Client: The target is a tetratricopeptide repeat protein from Thiopseudomonas alkaliphila: MTQNNTTMVERFLAMIEKDQDNAMVRLSLGNAYLAEKLYPEAITHLKTAIEHDQSYSAAWLNLAKAYELAGDYAKAIDTYQKTAEIAEEKGDLQIVRQAEVLMKKTQKKLHNVEAITTAEAKHSAD

The starting minibinder is: MSSALRQALIDMEKAEERFFKVLESDEDDEEERNATIEQLKKVLAAFEALAASGSYSSSERKIIKKNIAAAALQITRLTV

Here is the predicted structure of the unmutated complex.
């Protein structure tokens, strides 16, 4: 998988260099970077996919995932909420359900981080 | 609607429910995740074969395309 994803990144970058720059290519490139755990690169290309097509529900969903995997839970939650709005307007009910499930799971992660931070602050004040 | 398309839709519904059970779970069950990926791949291949046949109405082709996209996205979600 790692060898395939590195090759896929190179392939999609070559397509962009040859003026085949579109929302689908950018989504695929972003997904390849996600598989390599290169989250800043993934975020950049997923945002570019959305610039090409602002209603591209799958690109919004994967941007939220990239923020979540990068540990930016607040941005992930906001992006999942936007994903659900876009997907509902487009009638992509499966993407709406994915966004809602993942938003709730990410909200739990954020709450747990905040609870730990609060507990550590109290111990420090002792 | 053909029996082949109806069966593919049934199989997709089953695979999708399995997908959401994995997605909603707080535990990482690698065996179940991998089995779900393989089930989604079979459903994807079935819809791709239907698309290749070329025998469907405009509305049926939209349904087939939508399910191809959905299955591919679900596979990607569980893979990354």
């Amino acid at each position: 998988m790692t060898q395939n994803n590195t090759t896929m990144v190179e392939r999609f970058l070559a397509m962009i260099e040859k003026d085949q720059d579109n929302a689908m290519v950018r989504l695929s490139l972003g997904n390849a970077y996600l598989a390599e755990k290169l989250y800043p690169e993934a975020i950049t290309h997923l945002k570019t996919a959305i610039e090409h097509d602002q209603s591209y529900s799958a690109a919004w969903l994967n941007l939220a995932k990239a923020y979540e995997l990068a540990g930016d839970y607040a941005k992930a939650i906001d992006t999942y909420q936007k994903t659900a709005e876009i997907a509902e307007e487009k009638g992509d009910l499966q993407i709406v359900r994915q966004a809602e499930v993942l938003m709730k799971k990410t909200q739990k992660k954020l709450h747990n981080v905040e609870a730990i931070t609060t507990a550590e602050a109290k111990h420090s004040a002792d | 609607m053909s029996s082949a398309l109806r069966q593919a839709l049934i199989d997709m519904e089953k695979a999708e429910e399995r997908f959401f059970k994995v997605l909603e779970s707080d535990e990482d069950d690698e065996e179940e995740r991998n089995a779900t990926i393989e089930q989604l791949k079979k459903v994807l291949a079935a819809f791709e074969a239907l698309a290749a046949s070329g025998s469907y109405s405009s509305s049926e082709r939209k349904i087939i395309k939508k399910n191809i996209a959905a299955a591919a996205l679900q596979i990607t979600r569980l893979t990354v």

Where do they meet?

Consultant: On the target's helices. The binder's first helix lies against target Gln94, Arg97, Gln98, Val101 and Leu102, while its third reaches Ala58, Leu61, Lys65 and Ile95. All structures and binding effects here are predictions, not experimental findings.

Client: Is binding worse or better with glutamine in place of Glu24 and arginine in place of Lys66?

Consultant: Far worse, by prediction. Gln24 still touches target Val101 but lacks the charge for Glu24's salt bridge with Arg97. Arg66 loses the lysine's hydrogen bond to the target's Gly91 backbone. Either loss could matter.

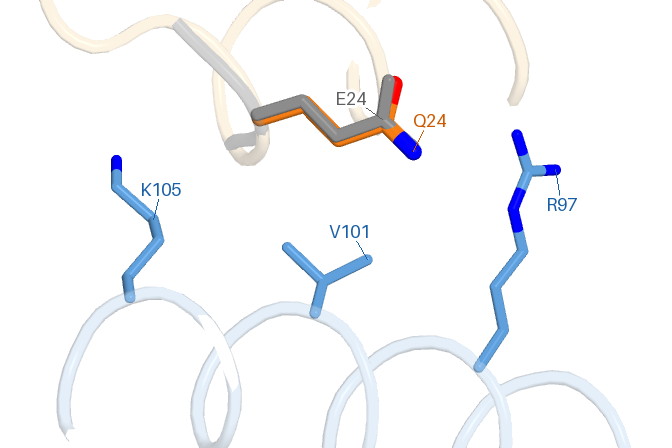
Glutamine in place of Glu24 near target Arg97, Val101 and Lys105, with the old side chain gray, the new orange and target residues blue. Dashes in these pictures mark polar contacts in a single prediction; the text goes by what most predictions agree on, which may be fewer bonds.

Client: Up, down or flat for asparagine in place of Ala70?

Consultant: Predicted binding is up. On the third helix, alanine only grazes target Gln94, whereas asparagine rests against it and makes a hydrogen bond, probably because one amide suits another. This becomes the working design.

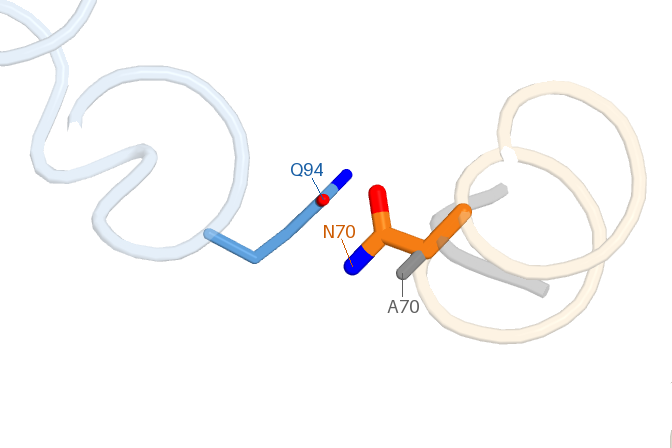
Asparagine in place of Ala70, beside target Gln94.

Client: Are methionine in place of Leu23 and asparagine in place of Asp26 worth it?

Consultant: Probably not; predicted binding falls sharply, with no reliable placement on the target. Leu23 normally nestles against target Gln98, Val101 and Leu102, while the loop's Asp26 skims Lys105 and Lys108. A more flexible side chain or the lost charge could be responsible.

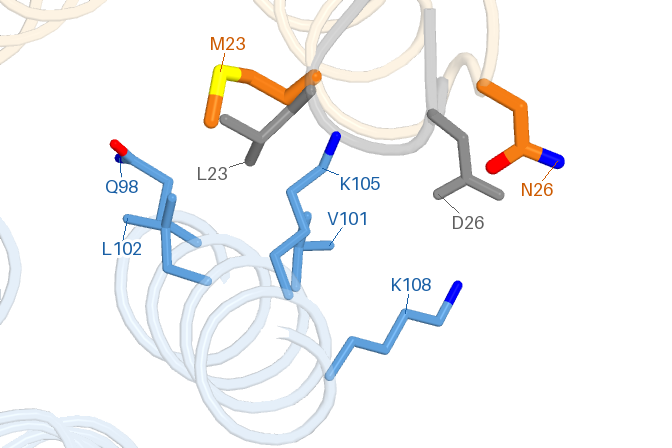
Methionine in place of Leu23 and asparagine in place of Asp26, near target Val101, Leu102, Lys105 and Lys108.

Client: Would valine in place of Phe20, glutamine in place of Ser25 and proline in place of Asp26 bind better or worse than the working design?

Consultant: Far worse in the model, and the binder's position is uncertain. Valine may be too small to cover target Gln94, Arg97 and Gln98 as Phe20 does. Proline could also distort the loop where Ser25's backbone bonds to target Lys105.

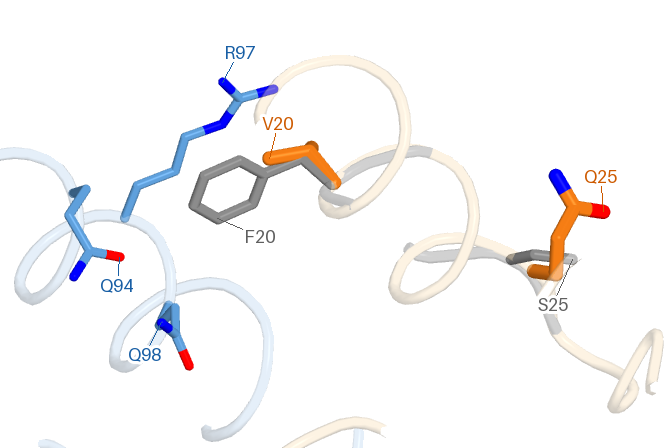
Valine in place of Phe20 and glutamine in place of Ser25, overlaid on the earlier pose near target Gln94, Arg97 and Gln98.

Client: Worse or better with phenylalanine in place of Gln74?

Consultant: Worse, as modelled. This third-helix position trades a hydrogen bond to target Gln94 for packing against Gln94 and Gln98, and binder Leu73 loses touch with target Ala58. In this setting, the ring apparently fails to repay those losses.

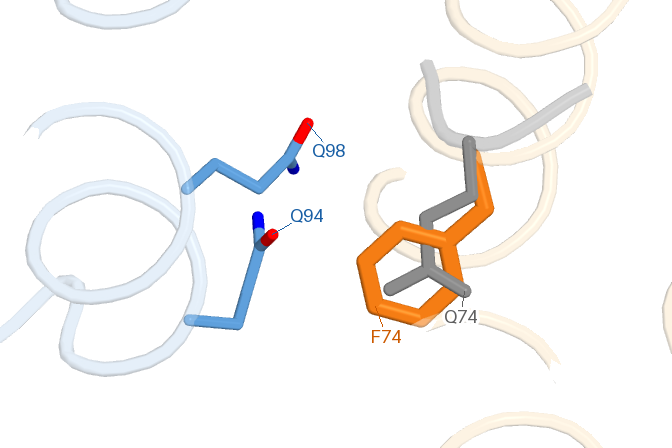
Phenylalanine in place of Gln74, beside target Gln94 and Gln98.

Client: Up, down or flat for glutamine in place of Leu23 and glutamate in place of Arg77?

Consultant: Far down in the prediction, with no trustworthy arrangement. Glutamine brings a polar group to Leu23's greasy patch. Arg77 sits near the target's like-charged Lys65, but also forms a salt bridge with its Glu68 and a hydrogen bond with its Tyr80. Glutamate might repel Glu68.

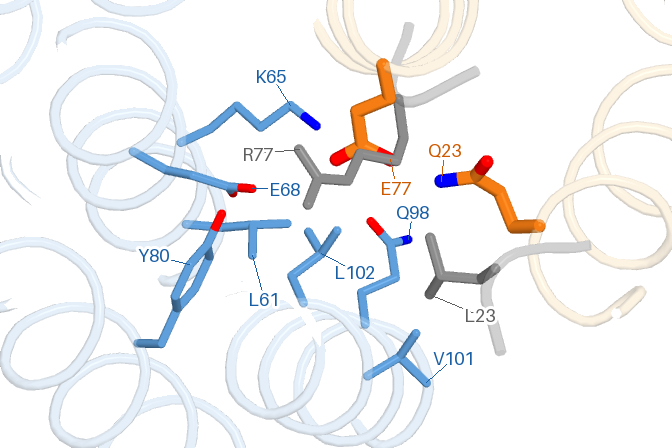
Glutamine in place of Leu23 and glutamate in place of Arg77, near target Lys65, Glu68, Tyr80 and Val101.

Client: Is it worth putting lysine in place of Glu16, tyrosine in place of Phe19 and phenylalanine in place of Leu73?

Consultant: Probably not; a steep drop is expected, and the docking is unresolved. In the working design, Glu16 just brushes target Gln94, Phe19 leans on Gln98, and Leu73 fits against Ala58, Leu61 and Ile95. Crowding is plausible, but no single mutation can be blamed.

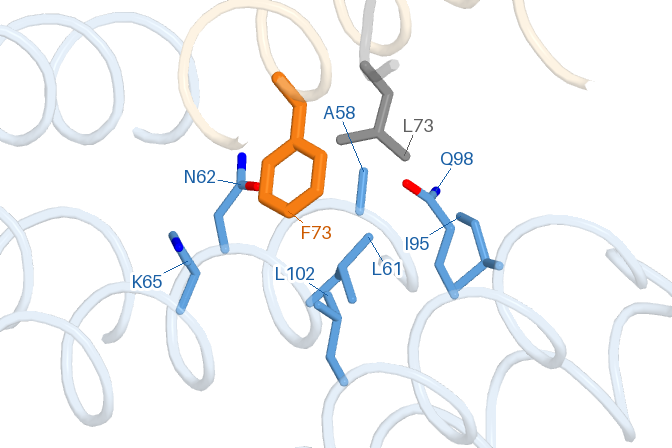
Phenylalanine in place of Leu73, among target Ala58, Leu61 and Ile95.

Client: Would tyrosine in place of Phe19 and lysine in place of Leu23 bind better or worse?

Consultant: Far worse than the working design, the model says, with no convincing fit. Lysine would put a charge against target Val101 and Leu102, close to positive Lys105. The added hydroxyl near target Gln98 may also contribute.

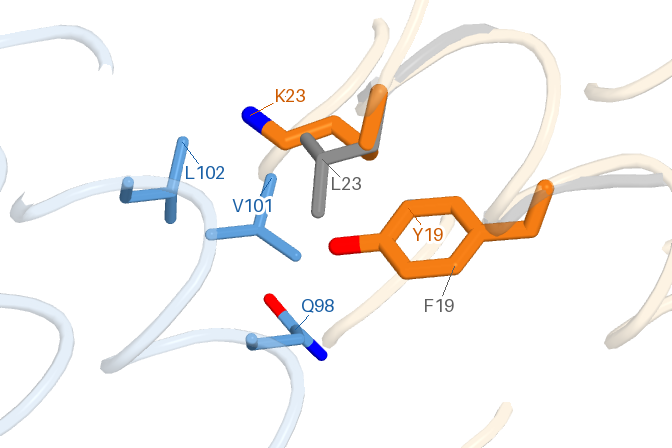
Tyrosine in place of Phe19 and lysine in place of Leu23, overlaid on the earlier pose near target Gln98, Val101 and Leu102.

Client: Worse or better with glutamate in place of Gln39?

Consultant: Neither; predicted binding is about the same. Neither side chain on this second helix makes lasting contact with the target. Binder Asp26 gains a salt bridge with target Lys108, without evident benefit, and the mutation is left behind.

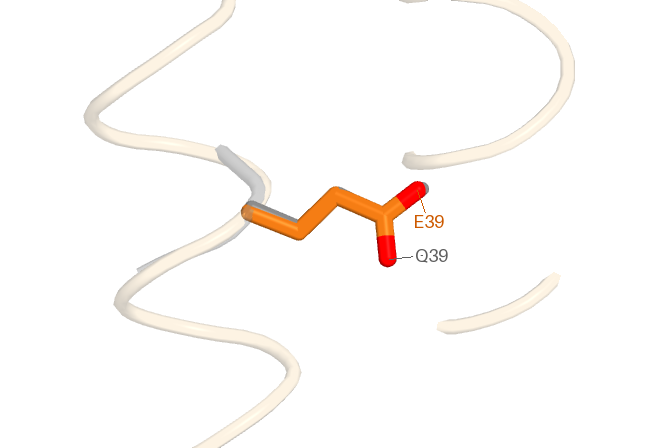
Glutamate in place of Gln39, with no target residue close enough to draw.

Client: Up, down or flat for serine in place of Thr76 and asparagine in place of Arg77?

Consultant: Up, by prediction. Thr76's backbone bond to target Lys65 disappears, and serine only skims Asn31. Asn77 gives up arginine's links to target Glu68 and Tyr80 but bonds to Gln98, while binder Val80 gains contact with target Leu69. Removing a positive charge beside Lys65 may help, though the mutations are not separated. Both join the working design.

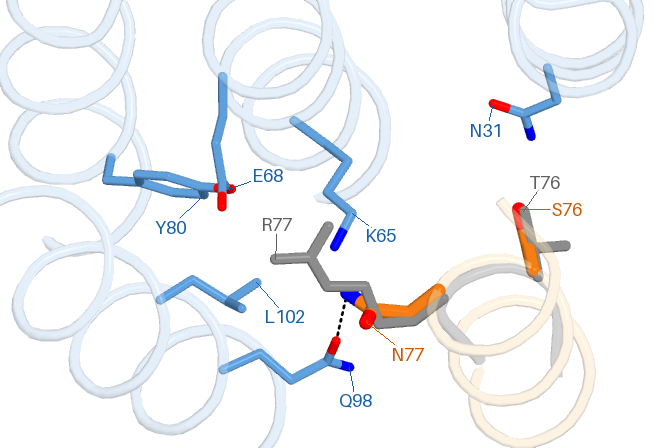
Serine in place of Thr76 and asparagine in place of Arg77, near target Asn31, Lys65, Glu68 and Gln98.

Client: On that background, is phenylalanine in place of Gln74 worth it?

Consultant: Probably not; binding is predicted to fall. The hydrogen bond to target Gln94 goes, and the ring packs only against Gln98. Binder Leu73 loses target Ala58, and Val80 loses Leu34 and Lys65, suggesting that the helix sits less snugly.

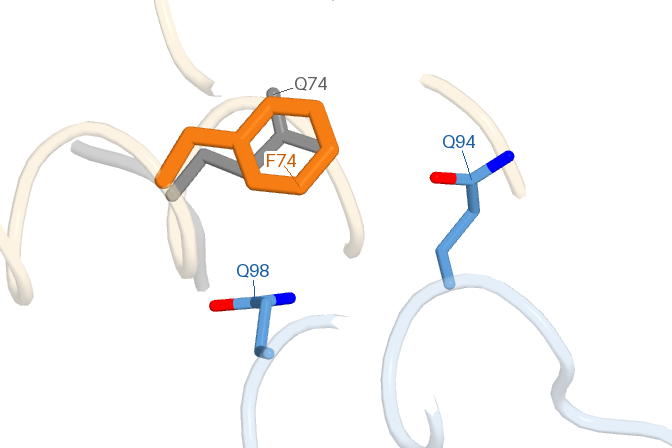
Phenylalanine in place of Gln74, near target Gln94 and Gln98.

Client: Would histidine in place of Phe19 and phenylalanine in place of Leu73 bind better or worse?

Consultant: Far worse than the working design, as computed. His19 hardly reaches target Gln98, and Phe73 exchanges Ile95 for Asn62. The first helix seems to shift: despite some new contacts, Phe20 loses target Gln98, Leu23 loses Val101, and Glu24's bridge to Arg97 breaks.

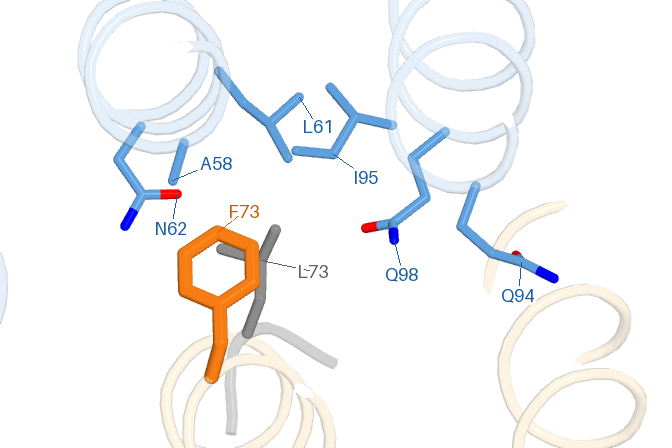
Phenylalanine in place of Leu73, near target Ala58, Leu61, Asn62 and Ile95.

Client: Worse or better with valine in place of Leu23, glutamine in place of Asn70 and methionine in place of Gln74?

Consultant: Far worse in the model, which cannot place the binder confidently. Valine shortens the reach toward target Val101 and Leu102, and the other mutations alter two side chains that hydrogen-bond to Gln94. Any could contribute.

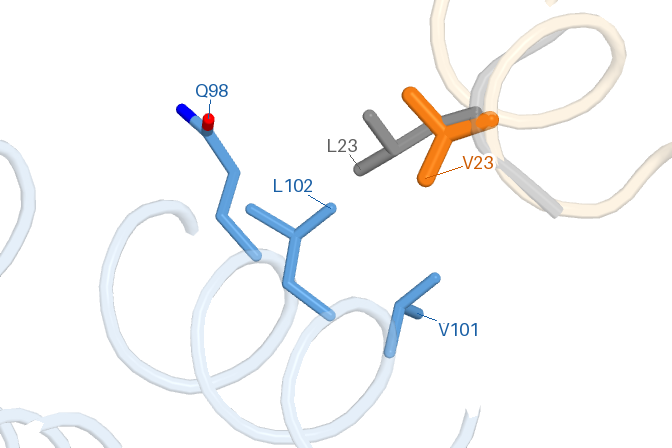
Valine in place of Leu23, overlaid on the earlier pose near target Gln98, Val101 and Leu102.

Client: Up, down or flat for histidine in place of Gln74?

Consultant: Predicted binding is far down, with no dependable docking. Histidine may be unable to reproduce glutamine's bond to target Gln94, but the contacts don't explain so large a drop.

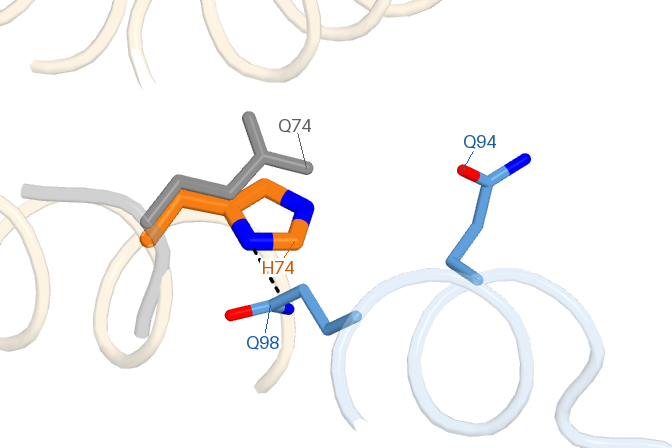
Histidine in place of Gln74, near target Gln94 and Gln98.

Client: Is proline in place of Met1 worth it?

Consultant: Not for binding; little change is expected. This end of the binder has no stable contact with the target either way, so methionine stays.

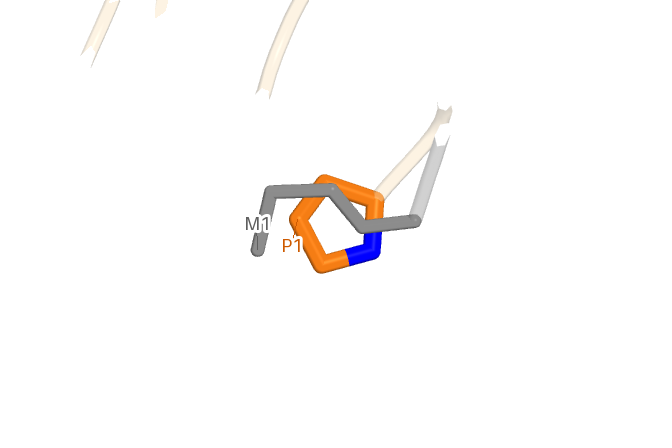
Proline in place of Met1, with no target residue close enough to draw.

Client: Would phenylalanine in place of Gln74, threonine in place of Ser76 and glutamine in place of Asn77 bind better or worse?

Consultant: Better than the working design, by prediction, and all three are kept. Phe74 gives up the hydrogen bond but lies against target Gln94 and Gln98, and Thr76 grazes Asn31 and Asn62. Gln77 leaves Gln98 to pack against Leu61 and bond to Asn62. Binder Leu73 now keeps target Ala58, so these neighbors may help accommodate a ring that is unfavorable alone.

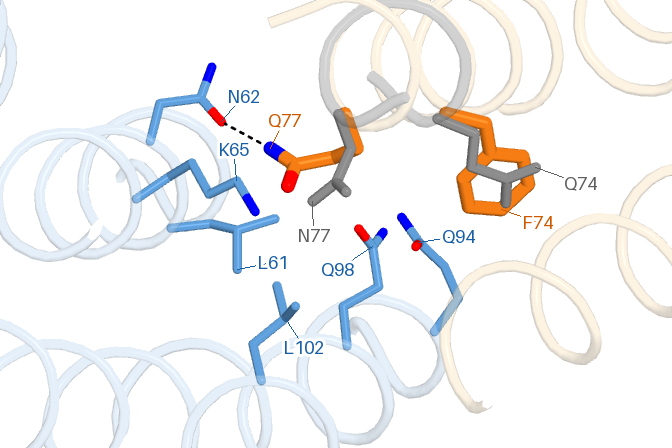
Phenylalanine in place of Gln74 and glutamine in place of Asn77, near target Leu61, Asn62, Gln94 and Gln98.

Client: Which design is best overall?

Consultant: That one, which differs from the start by Asn70, Phe74 and Gln77. Its modelled interface is confident and its predicted binding far better: MSSALRQALIDMEKAEERFFKVLESDEDDEEERNATIEQLKKVLAAFEALAASGSYSSSERKIIKKNIANAALFITQLTV

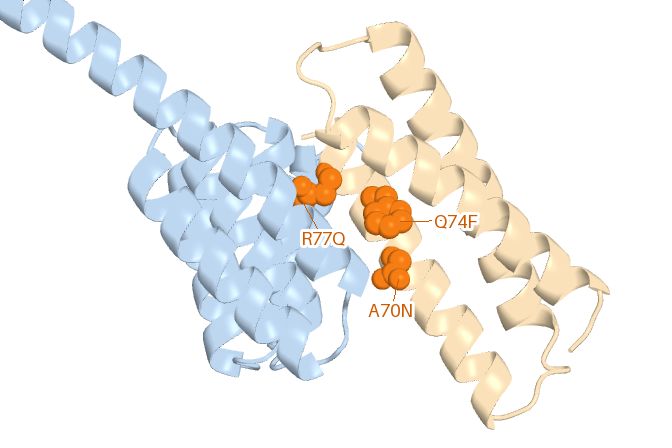
The final complex, target pale blue and binder pale orange, with side chains that differ from the start as orange spheres.

Client: What does this target want from a binder?

Consultant: The predictions favor nonpolar packing edged with polar partners. Binder Phe19 and Phe20 cover target Gln98, Leu23 meets Val101 and Leu102, and Leu73 fits against Ala58, Leu61 and Ile95. Acidic Glu24 and Asp26 pair with target Arg97 and Lys108. Every variant replacing these residues fares far worse, though always with several mutations at once.

On the third helix, the predictions favor asparagine at 70 for target Gln94 and a neutral amide at 77, near target Lys65. They favor phenylalanine at 74 only alongside Thr76 and Gln77. Avoid histidine at 74, and be wary of polar side chains at 23 or extra bulk at 73.